# An antibody Fv against a Streptomyces DeoR family transcriptional regulator

Target, the DeoR family regulator or possibly one domain of it: MSASTDRARIRTLLATVRREGGIWTTSRAQDVYRPLGIVQRGTARRDLALLAEHGHLVEVPGHDRTYRVNQARDAA

Starting Fv, with heavy chain (HC) and light chain (LC) each numbered sequentially: VH: QVQLVQSGAEVKKPGASVKVSCKASGYTFTTYGITWVRQAPGQGLEWMGWILVDTGFINYAQRLQGRVTMTTDTSTSTAYMELRSLRSDDTAVYYCARMTYVYPGRGTIAFDPWGQGTLVTVSS VL: DIQMTQSPSSLSASVGDRVTITCRASQSISSYLNWYQQKPGKAPKLLISAASNLQSGVPSRFSGSGSGTDFTLTISSLQPDDFATYYCQQTYGAPTTFGQGTKLEIK

This is the structural model for those sequences.
């Protein structure tokens, strides 16, 4: 898969996170990716972590690899 | 309210290309995907591919890989499907449809609404 | 690919009958199953999403049930407007796939 395909995938996850809000886990990201043909759990896990690293998500205190939308960054 | 209006019927010779348009109205074009489905005369539905307008993510049906291109023009809220190297077994009605999500929370993809269909006839 | 098999391929029924159409997936698709209605010369119309969610404007005589591999579309009392071909579709996995269709004819 090309870098542009990876970018489109990650943008799709971010757009879905912003649209739906709520709590995001690897399993929930897998539900977004599975009909798109992206089946590896590690891809979903790494993409959520990347979104958090770039400030789009914030890890929920006391919960490993559980995220919510960063309202301060993504509010427009 | 939500409506997809497709371009008119086309008659083509084998080896030619066809480009079908699908103009969306009544909703925010960039927040949904567009899918293309075709139906040969008397046959069932065959998924051709989809494009997620906002992000540019594209999947094509494996059988059509290399022959099909799906694009969008967000300034006109229009999706396009081009099929190249046409064969007689490409004769079908070609539909566009909007990909939907179930709110709130966990969404599922469904196709609603559909365009009216575009008959493409490929004859030698 | 996930294969979707509909039963029956066609059936004849009378107005007022209870009609049941089934769809079987080749592997579990959870509840990611849609039903469409198509009348001759017309585009398909979404009836039911996520196995059981009736779409706005669809008559309440239509219902869907099932999870995993076995799914059912039911018309509780058949009306003349229901003469059509019905398709199931899974959107659990890539690529999305349709059943072969069930043609419902008036006896």
């Amino acid at each position: 898969m090309s870098a542009s395909t990876d970018r489109a995938r990650i943008r799709t996850l971010l757009a879905t996170v912003r649209r739906e809000g709520g709590i995001w886990t690897t399993s929930r990201a897998q539900d977004v990716y599975r009909p798109l043909g992206i089946v590896q759990r590690g891809t979903a896990r790494r993409d959520l972590a990347l979104l958090a690293e770039h400030g789009h998500l914030v890890e929920v205190p006391g919960h490993d690899r559980t995220y919510r939308v960063n309202q301060a960054r993504d509010a427009a | 309210q939500v409506q997809l209006v497709q371009s008119g019927a086309e008659v083509k010779k084998p080896g030619a290309s066809v480009k079908v348009s699908c103009k969306a109205s009544g909703y925010t074009f960039t927040t949904y995907g567009i899918t293309w489905v075709r139906q040969a005369p008397g046959q069932g539905l065959e998924w051709m591919g989809w494009i997620l307008v906002d992000t540019g993510f594209i999947n094509y049906a494996q059988r059509l890989q290399g022959r099909v291109t799906m694009t969008t023009d967000t300034s006109t809220s229009t999706a396009y499907m081009e099929l190249r190297s046409l064969r007689s077994d490409d004769t079908a009605v070609y539909y566009c449809a909007r990909m939907t999500y179930v709110y709130p929370g966990r969404g599922t993809i469904a196709f609603d609404p559909w365009g009216q269909g575009t008959l493409v006839t490929v004859s030698s | 690919d996930i294969q979707m098999t509909q039963s029956p391929s066609s059936l004849s029924a009378s107005v007022g009958d209870r009609v049941t159409i089934t769809c079987r997936a080749s592997q579990s698709i959870s509840s990611y199953l849609n039903w469409y209605q198509q009348k001759p010369g017309k585009a398909p119309k979404l009836l039911i999403s996520a196995a059981s969610n009736l779409q706005s404007g669809v008559p309440s005589r239509f219902s869907g049930s099932g999870s995993g591999t076995d799914f059912t579309l039911t018309i509780s009392s058949l009306q003349p407007d229901d003469f059509a071909t019905y398709y199931c579709q899974q959107t659990y996995g890539a690529p999305t796939t349709f059943g072969q269709g069930t043609k419902l004819e008036i006896k």

All the structures and binding outcomes that follow came from computation, and none was measured.

## The heavy-chain loops

The first step changed HC glycine 105 to aspartate, in CDR-H3, and it ranked lower than the starting design. Both residues only grazed target Glu20, so the contacts explained little. A negative charge near that glutamate may have been unwelcome, or the loop may have needed glycine's flexibility.

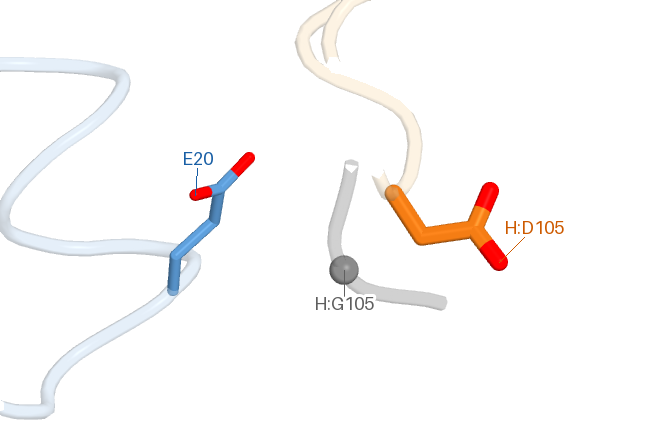
HC glycine 105 to aspartate near target Glu20, with the old binder laid onto the new pose, the old side chain gray, the new one orange and the target blue. In every panel, a dashed line is a polar contact in that particular model; the text follows the consensus of the predictions, so the two can differ.

In CDR-H2, HC phenylalanine 57 to leucine was predicted to impair binding. The ring had lain against target Ala8, Arg9, Leu36 and Ile38, whereas leucine reached only Ala8. HC Thr55 picked up target Ala8 and HC Tyr101 met target Arg19, but these gains apparently could not replace a broad aromatic face.

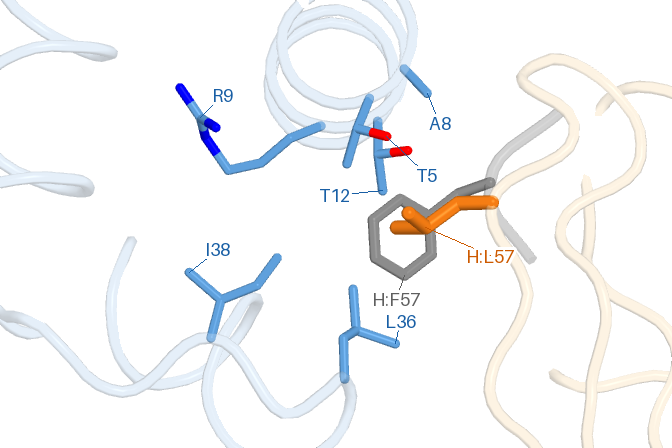
HC phenylalanine 57 to leucine, with target Ala8, Arg9, Leu36 and Ile38.

Back in CDR-H3, HC proline 104 to threonine was computed to be favorable. Proline had made no lasting contact. Threonine settled against target Glu20 and hydrogen-bonded to it through its own backbone, while HC Tyr101 came to rest on target Arg19. Proline has no backbone NH to donate, so restoring that group plausibly helped. With HC Thr104, this became the best design so far.

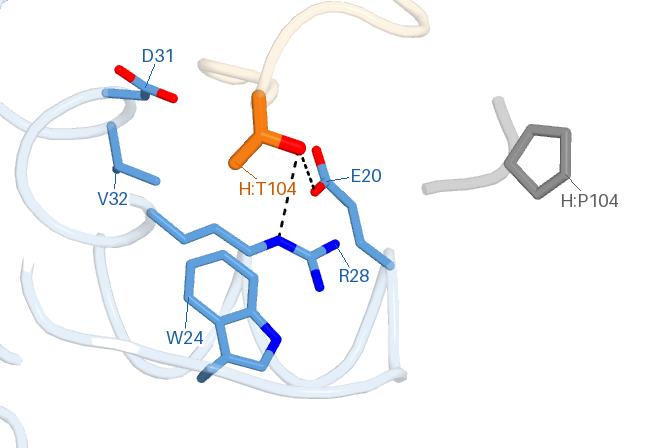
HC proline 104 to threonine, with the old binder laid onto the new pose, beside target Glu20, Trp24, Arg28 and Asp31.

The next step, HC tyrosine 101 to valine, ranked lower and was dropped. Valine still lay against target Arg19, as tyrosine had in this loop, and the contacts left the decline unexplained. Simply touching that arginine did not make two residues equivalent.

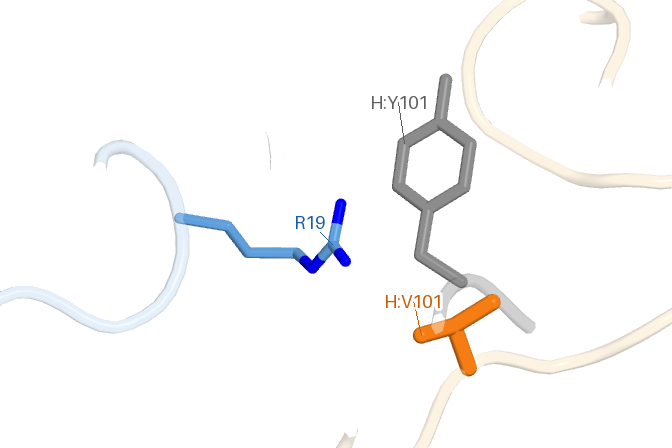
HC tyrosine 101 to valine, next to target Arg19.

With HC isoleucine 109 to valine, the Fv was predicted to bind much more weakly. Isoleucine had reached from CDR-H3 to target Pro35, but valine, one carbon smaller, found no consistent partner. The backbone hydrogen bond from HC Thr104 to target Glu20 also disappeared, suggesting that a small deletion had unsettled the wider loop.

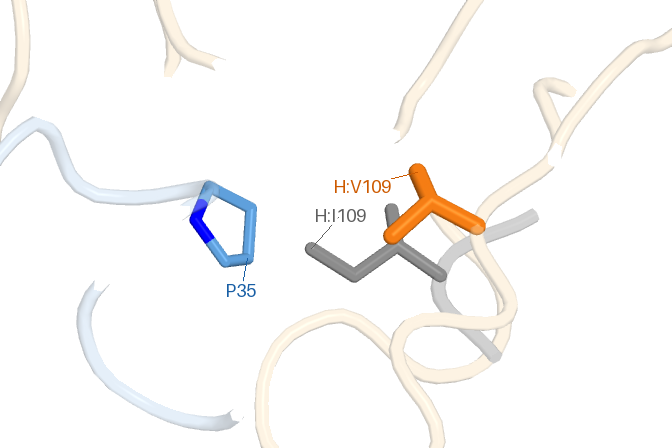
HC isoleucine 109 to valine, with target Pro35.

## CDR-L1 and CDR-H2

LC tyrosine 32 to glutamate left the ranking essentially unchanged, and tyrosine stayed. This CDR-L1 position only brushed target Arg34, before and after. Glutamate can pair with arginine, but no salt bridge formed here, and an opposite charge nearby brought no predicted benefit.

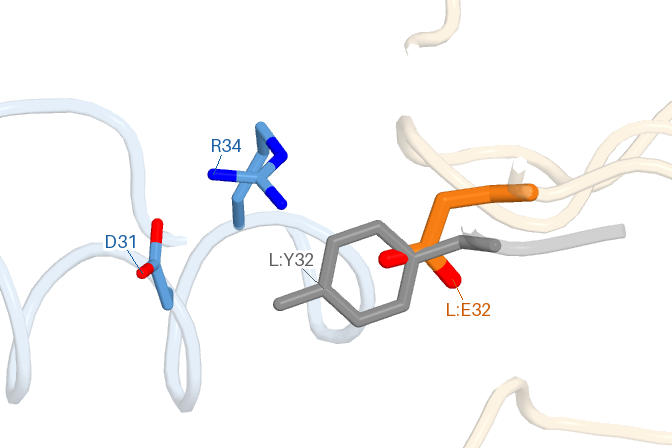
LC tyrosine 32 to glutamate, near target Asp31 and Arg34.

HC leucine 52 to histidine was computed to be strongly unfavorable. This CDR-H2 leucine had rested against target Thr12, as it had against target Leu36 in the starting design. With histidine, the complex could not be placed reliably, so there were no new contacts to interpret. A rigid, polar ring may have fitted poorly in a space suited to an aliphatic side chain.

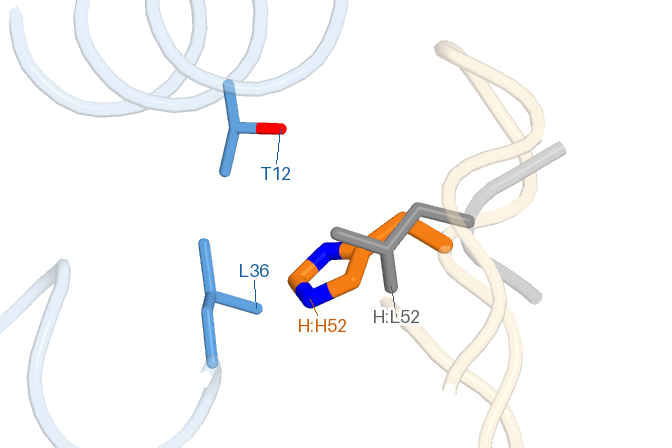
HC leucine 52 to histidine, with target Thr12 and Leu36.

## The light chain around target Arg34

In CDR-L3, LC tyrosine 92 to methionine ranked far lower than the best design so far. Like tyrosine, methionine lay against target Arg34 and hydrogen-bonded to it through the backbone, and LC Tyr32 even gained contact with that arginine. The contacts therefore did not account for the drop. One possibility was that an aromatic ring suited the flat, charged end of arginine better than a flexible chain did.

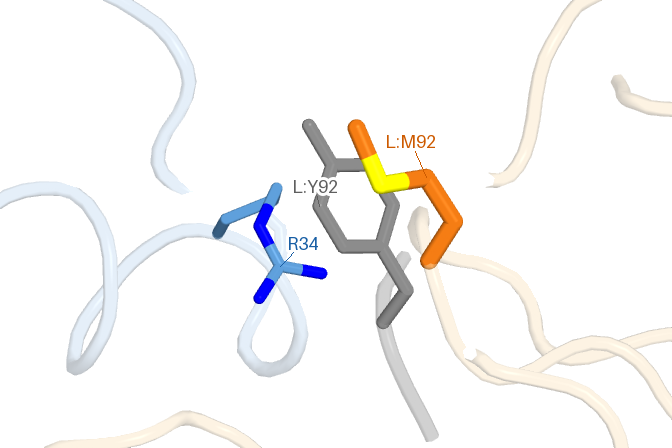
LC tyrosine 92 to methionine, beside target Arg34.

A polar substitution, LC tyrosine 92 to glutamine, was predicted to impair binding as well. Glutamine stayed against target Arg34, but the backbone hydrogen bond was lost. Methionine had kept that bond and suffered a larger drop, so the bond alone could not explain the preference at this position.

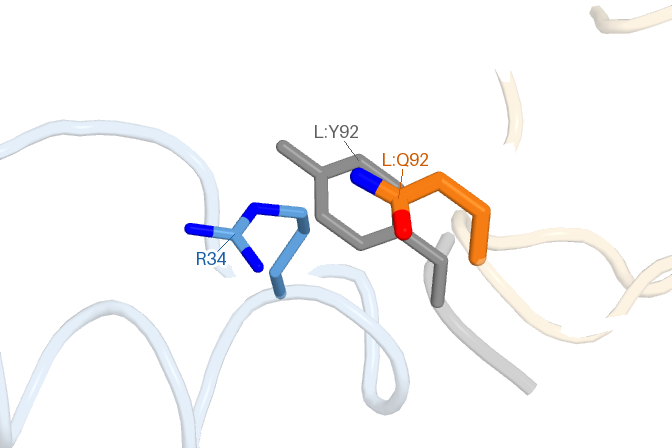
LC tyrosine 92 to glutamine, beside target Arg34.

For LC tyrosine 92 to leucine, the prediction was much weaker binding. Leucine preserved both the packing and the backbone hydrogen bond with target Arg34, although HC Tyr101 lost its contact with target Arg19. Flexible, polar and branched replacements had now all fallen short, which pointed to something in tyrosine itself, perhaps its ring. LC Tyr92 was retained.

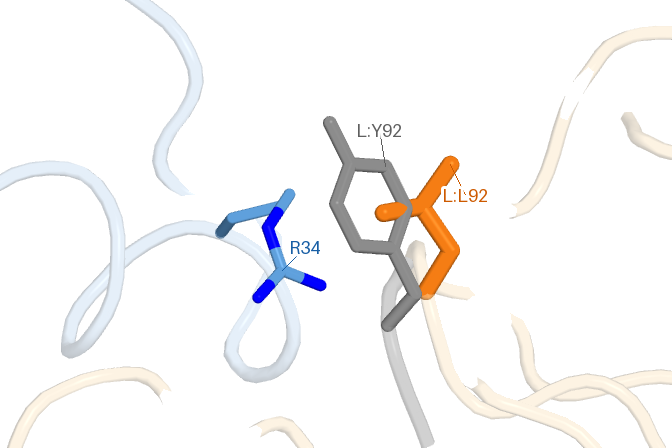
LC tyrosine 92 to leucine, beside target Arg34.

LC tyrosine 32 to threonine was computed to be highly unfavorable. The faint contact with target Arg34 vanished, and the losses spread. HC Phe57 left target Arg9, and the backbone hydrogen bonds of HC Thr104 to target Glu20 and of LC Tyr92 to target Arg34 both broke. Since glutamate had been tolerated here, aromaticity was unlikely to be the whole explanation. A short, beta-branched residue may have disturbed how the Fv sat on the target.

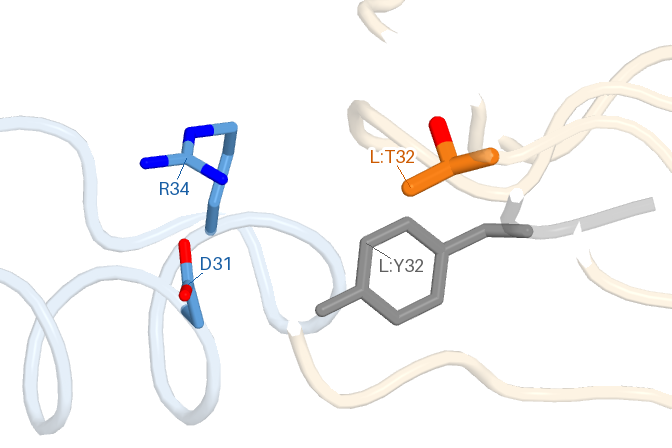
LC tyrosine 32 to threonine, near target Asp31 and Arg34.

The following step, LC glycine 93 to arginine in CDR-L3, was predicted to improve binding. Glycine had only skimmed target Arg34 and Pro35, whereas the long side chain lay against target Arg34 and Val39. LC Tyr32 gained a hydrogen bond to target Arg34, and LC Ala94 both touched target Leu36 and formed a backbone-to-backbone hydrogen bond with target Pro35.

In exchange, HC Tyr101 eased away from target Arg19 and HC Ile109 from target Pro35. With no salt bridge in evidence, the benefit probably came from arginine's reach and a better-seated light chain. LC Arg93 joined HC Thr104 in the best design so far.

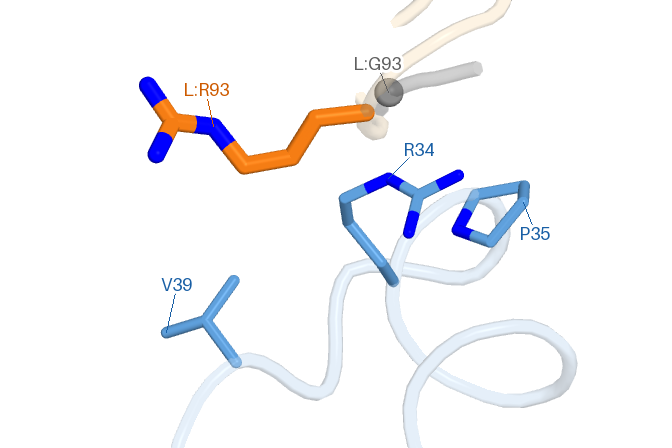
LC glycine 93 to arginine, with target Arg34, Pro35 and Val39.

## CDR-H3 and the patch under CDR-H2

HC tyrosine 101 to proline ranked higher and was carried forward. By then, tyrosine was making only glancing contact with target Thr16, Arg19 and Val32. Proline sat against target Arg19, and neighboring HC Val102 gained a backbone hydrogen bond to that arginine along with packing against target Val32 and Leu36. Valine at HC 101, in an earlier design, had touched the same arginine without recruiting its neighbor. Proline's constrained backbone may thus have mattered more than its small size.

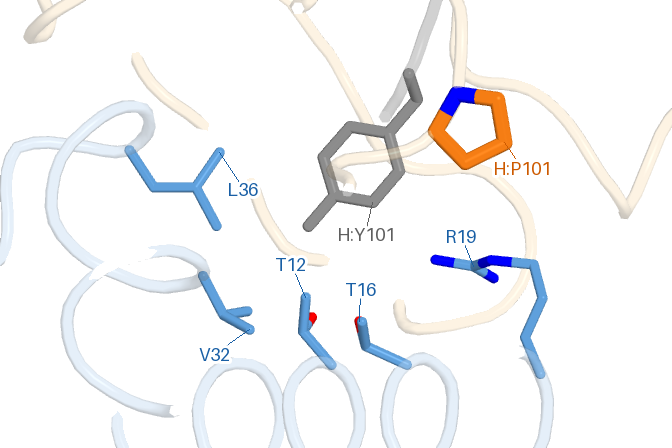
HC tyrosine 101 to proline, with target Thr16, Arg19, Val32 and Leu36.

HC phenylalanine 57 to methionine was computed to be unfavorable. Methionine covered target Ala8, Arg9, Leu36 and Ile38, as the ring had, and added Thr12. HC Tyr103 also met target Glu20, and LC Ala94 formed a backbone-to-backbone hydrogen bond with target Arg34. However, LC Tyr32 lost its hydrogen bond and packing with target Arg34, and LC Arg93 left target Val39. A flexible chain could span the patch, but perhaps could not hold the Fv in the same orientation.

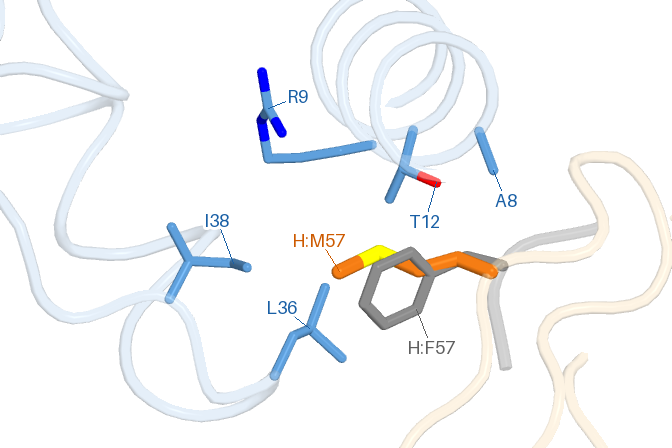
HC phenylalanine 57 to methionine, with target Ala8, Arg9, Thr12, Leu36 and Ile38.

Changing HC alanine 110 to leucine made no appreciable difference to predicted binding, so alanine remained. Neither residue engaged the target consistently from this CDR-H3 position. HC Tyr103 gained contact with target Glu20, but the extra bulk brought no overall advantage.

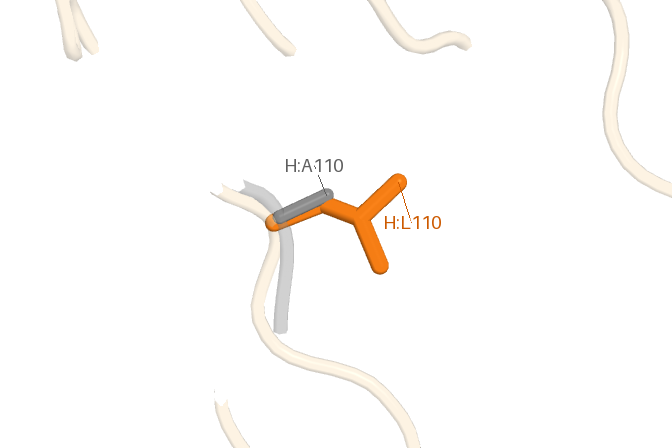
HC alanine 110 to leucine, with no target residue close enough to be drawn.

HC threonine 104 to proline, a return to the starting residue, was predicted to weaken binding. In the best design so far, threonine hydrogen-bonded to target Glu20 through both backbone and side chain, bonded to target Arg28, and nestled among those residues, Trp24 and Asp31. Proline gave all this up for contact with target Leu36, and LC Tyr32 lost its packing against target Arg34. The reversal supported the idea that this polar patch rewarded a backbone NH and a hydroxyl. Threonine stayed.

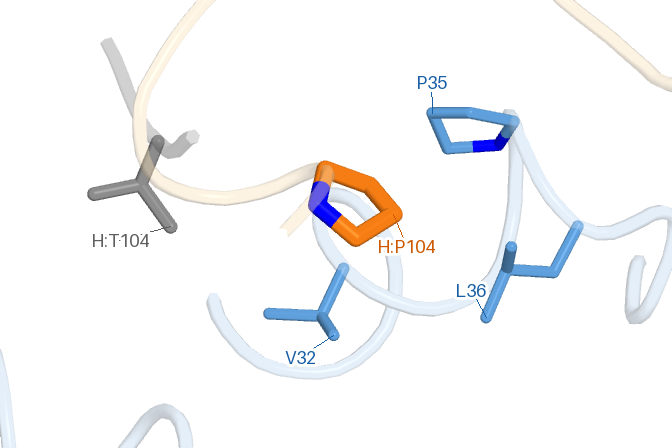
HC threonine 104 to proline, with the old binder laid onto the new pose, near target Val32, Pro35 and Leu36.

A large fall in rank followed HC phenylalanine 57 to valine. Like leucine, valine kept only target Ala8 and gave up Arg9, Leu36 and Ile38. As with methionine, LC Ala94 gained a backbone bond to target Arg34, while LC Tyr32 let go of that arginine and LC Arg93 of target Val39. Valine seemed to lack both the reach and the broad, rigid face of phenylalanine.

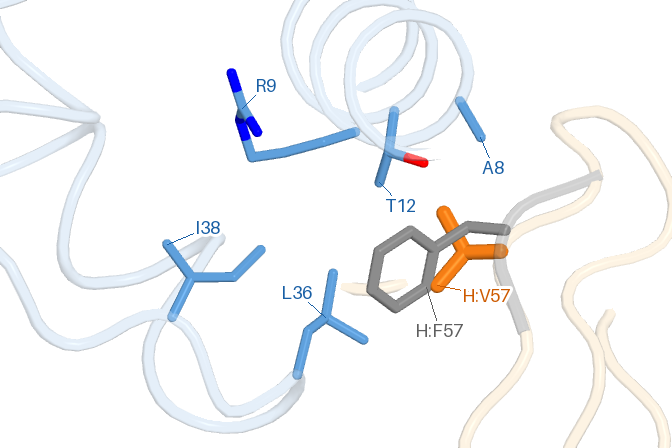
HC phenylalanine 57 to valine, with target Ala8, Arg9, Leu36 and Ile38.

## CDR-L3 near target Pro35

LC threonine 91 to serine was computed to be roughly neutral and was not kept. Both residues made only marginal contact with target Pro35, so the methyl group that distinguishes them appeared to contribute little.

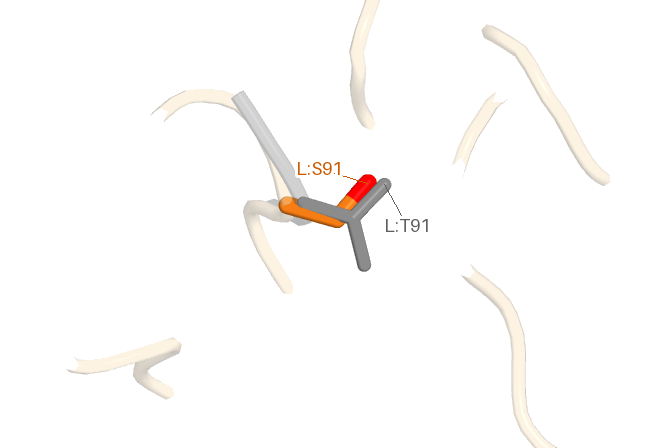
LC threonine 91 to serine, with no target residue near enough to be shown.

## The interface as a whole

The best design overall carried HC proline 104 to threonine, LC glycine 93 to arginine and HC tyrosine 101 to proline. It ranked far higher than the starting Fv, and its interface was predicted with confidence.

Its sequence: VH: QVQLVQSGAEVKKPGASVKVSCKASGYTFTTYGITWVRQAPGQGLEWMGWILVDTGFINYAQRLQGRVTMTTDTSTSTAYMELRSLRSDDTAVYYCARMTPVYTGRGTIAFDPWGQGTLVTVSS VL: DIQMTQSPSSLSASVGDRVTITCRASQSISSYLNWYQQKPGKAPKLLISAASNLQSGVPSRFSGSGSGTDFTLTISSLQPDDFATYYCQQTYRAPTTFGQGTKLEIK

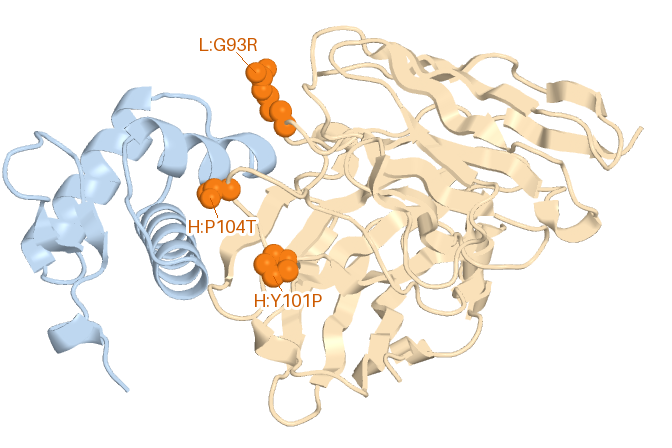
The whole final complex, with the target pale blue, the binder pale orange and the side chains that differ from the start as orange spheres.

The predictions favored a largely hydrophobic CDR-H2 surface over target Ala8, Arg9, Thr12, Leu36 and Ile38. Aromatic HC Phe57 spanned this patch, with aliphatic HC Leu52 beside it and HC Trp50 against target Leu36. HC Thr55 added hydrogen bonds to target Arg11 and Thr12, and HC Asn59 to the backbone of target Leu36, although these residues and the tryptophan were never varied.

In CDR-H3, they favored proline at HC 101, with HC Val102 engaging target Arg19, Val32 and Leu36, and a small hydrogen-bonding threonine at HC 104 facing target Glu20 and Arg28. On the light chain, they favored LC Tyr92 and Tyr32 around target Arg34, a long arginine at LC 93 reaching target Val39, and the backbone of LC Ala94 bonded to target Pro35.

They disfavored nonaromatic replacements at HC 57 and LC 92, histidine at HC 52, valine at HC 101 or 109, proline at HC 104, aspartate at HC 105 and threonine at LC 32. Above all, the modelled target preferred broad side chains against its exposed patches and loops that brought their backbones close enough to hydrogen-bond.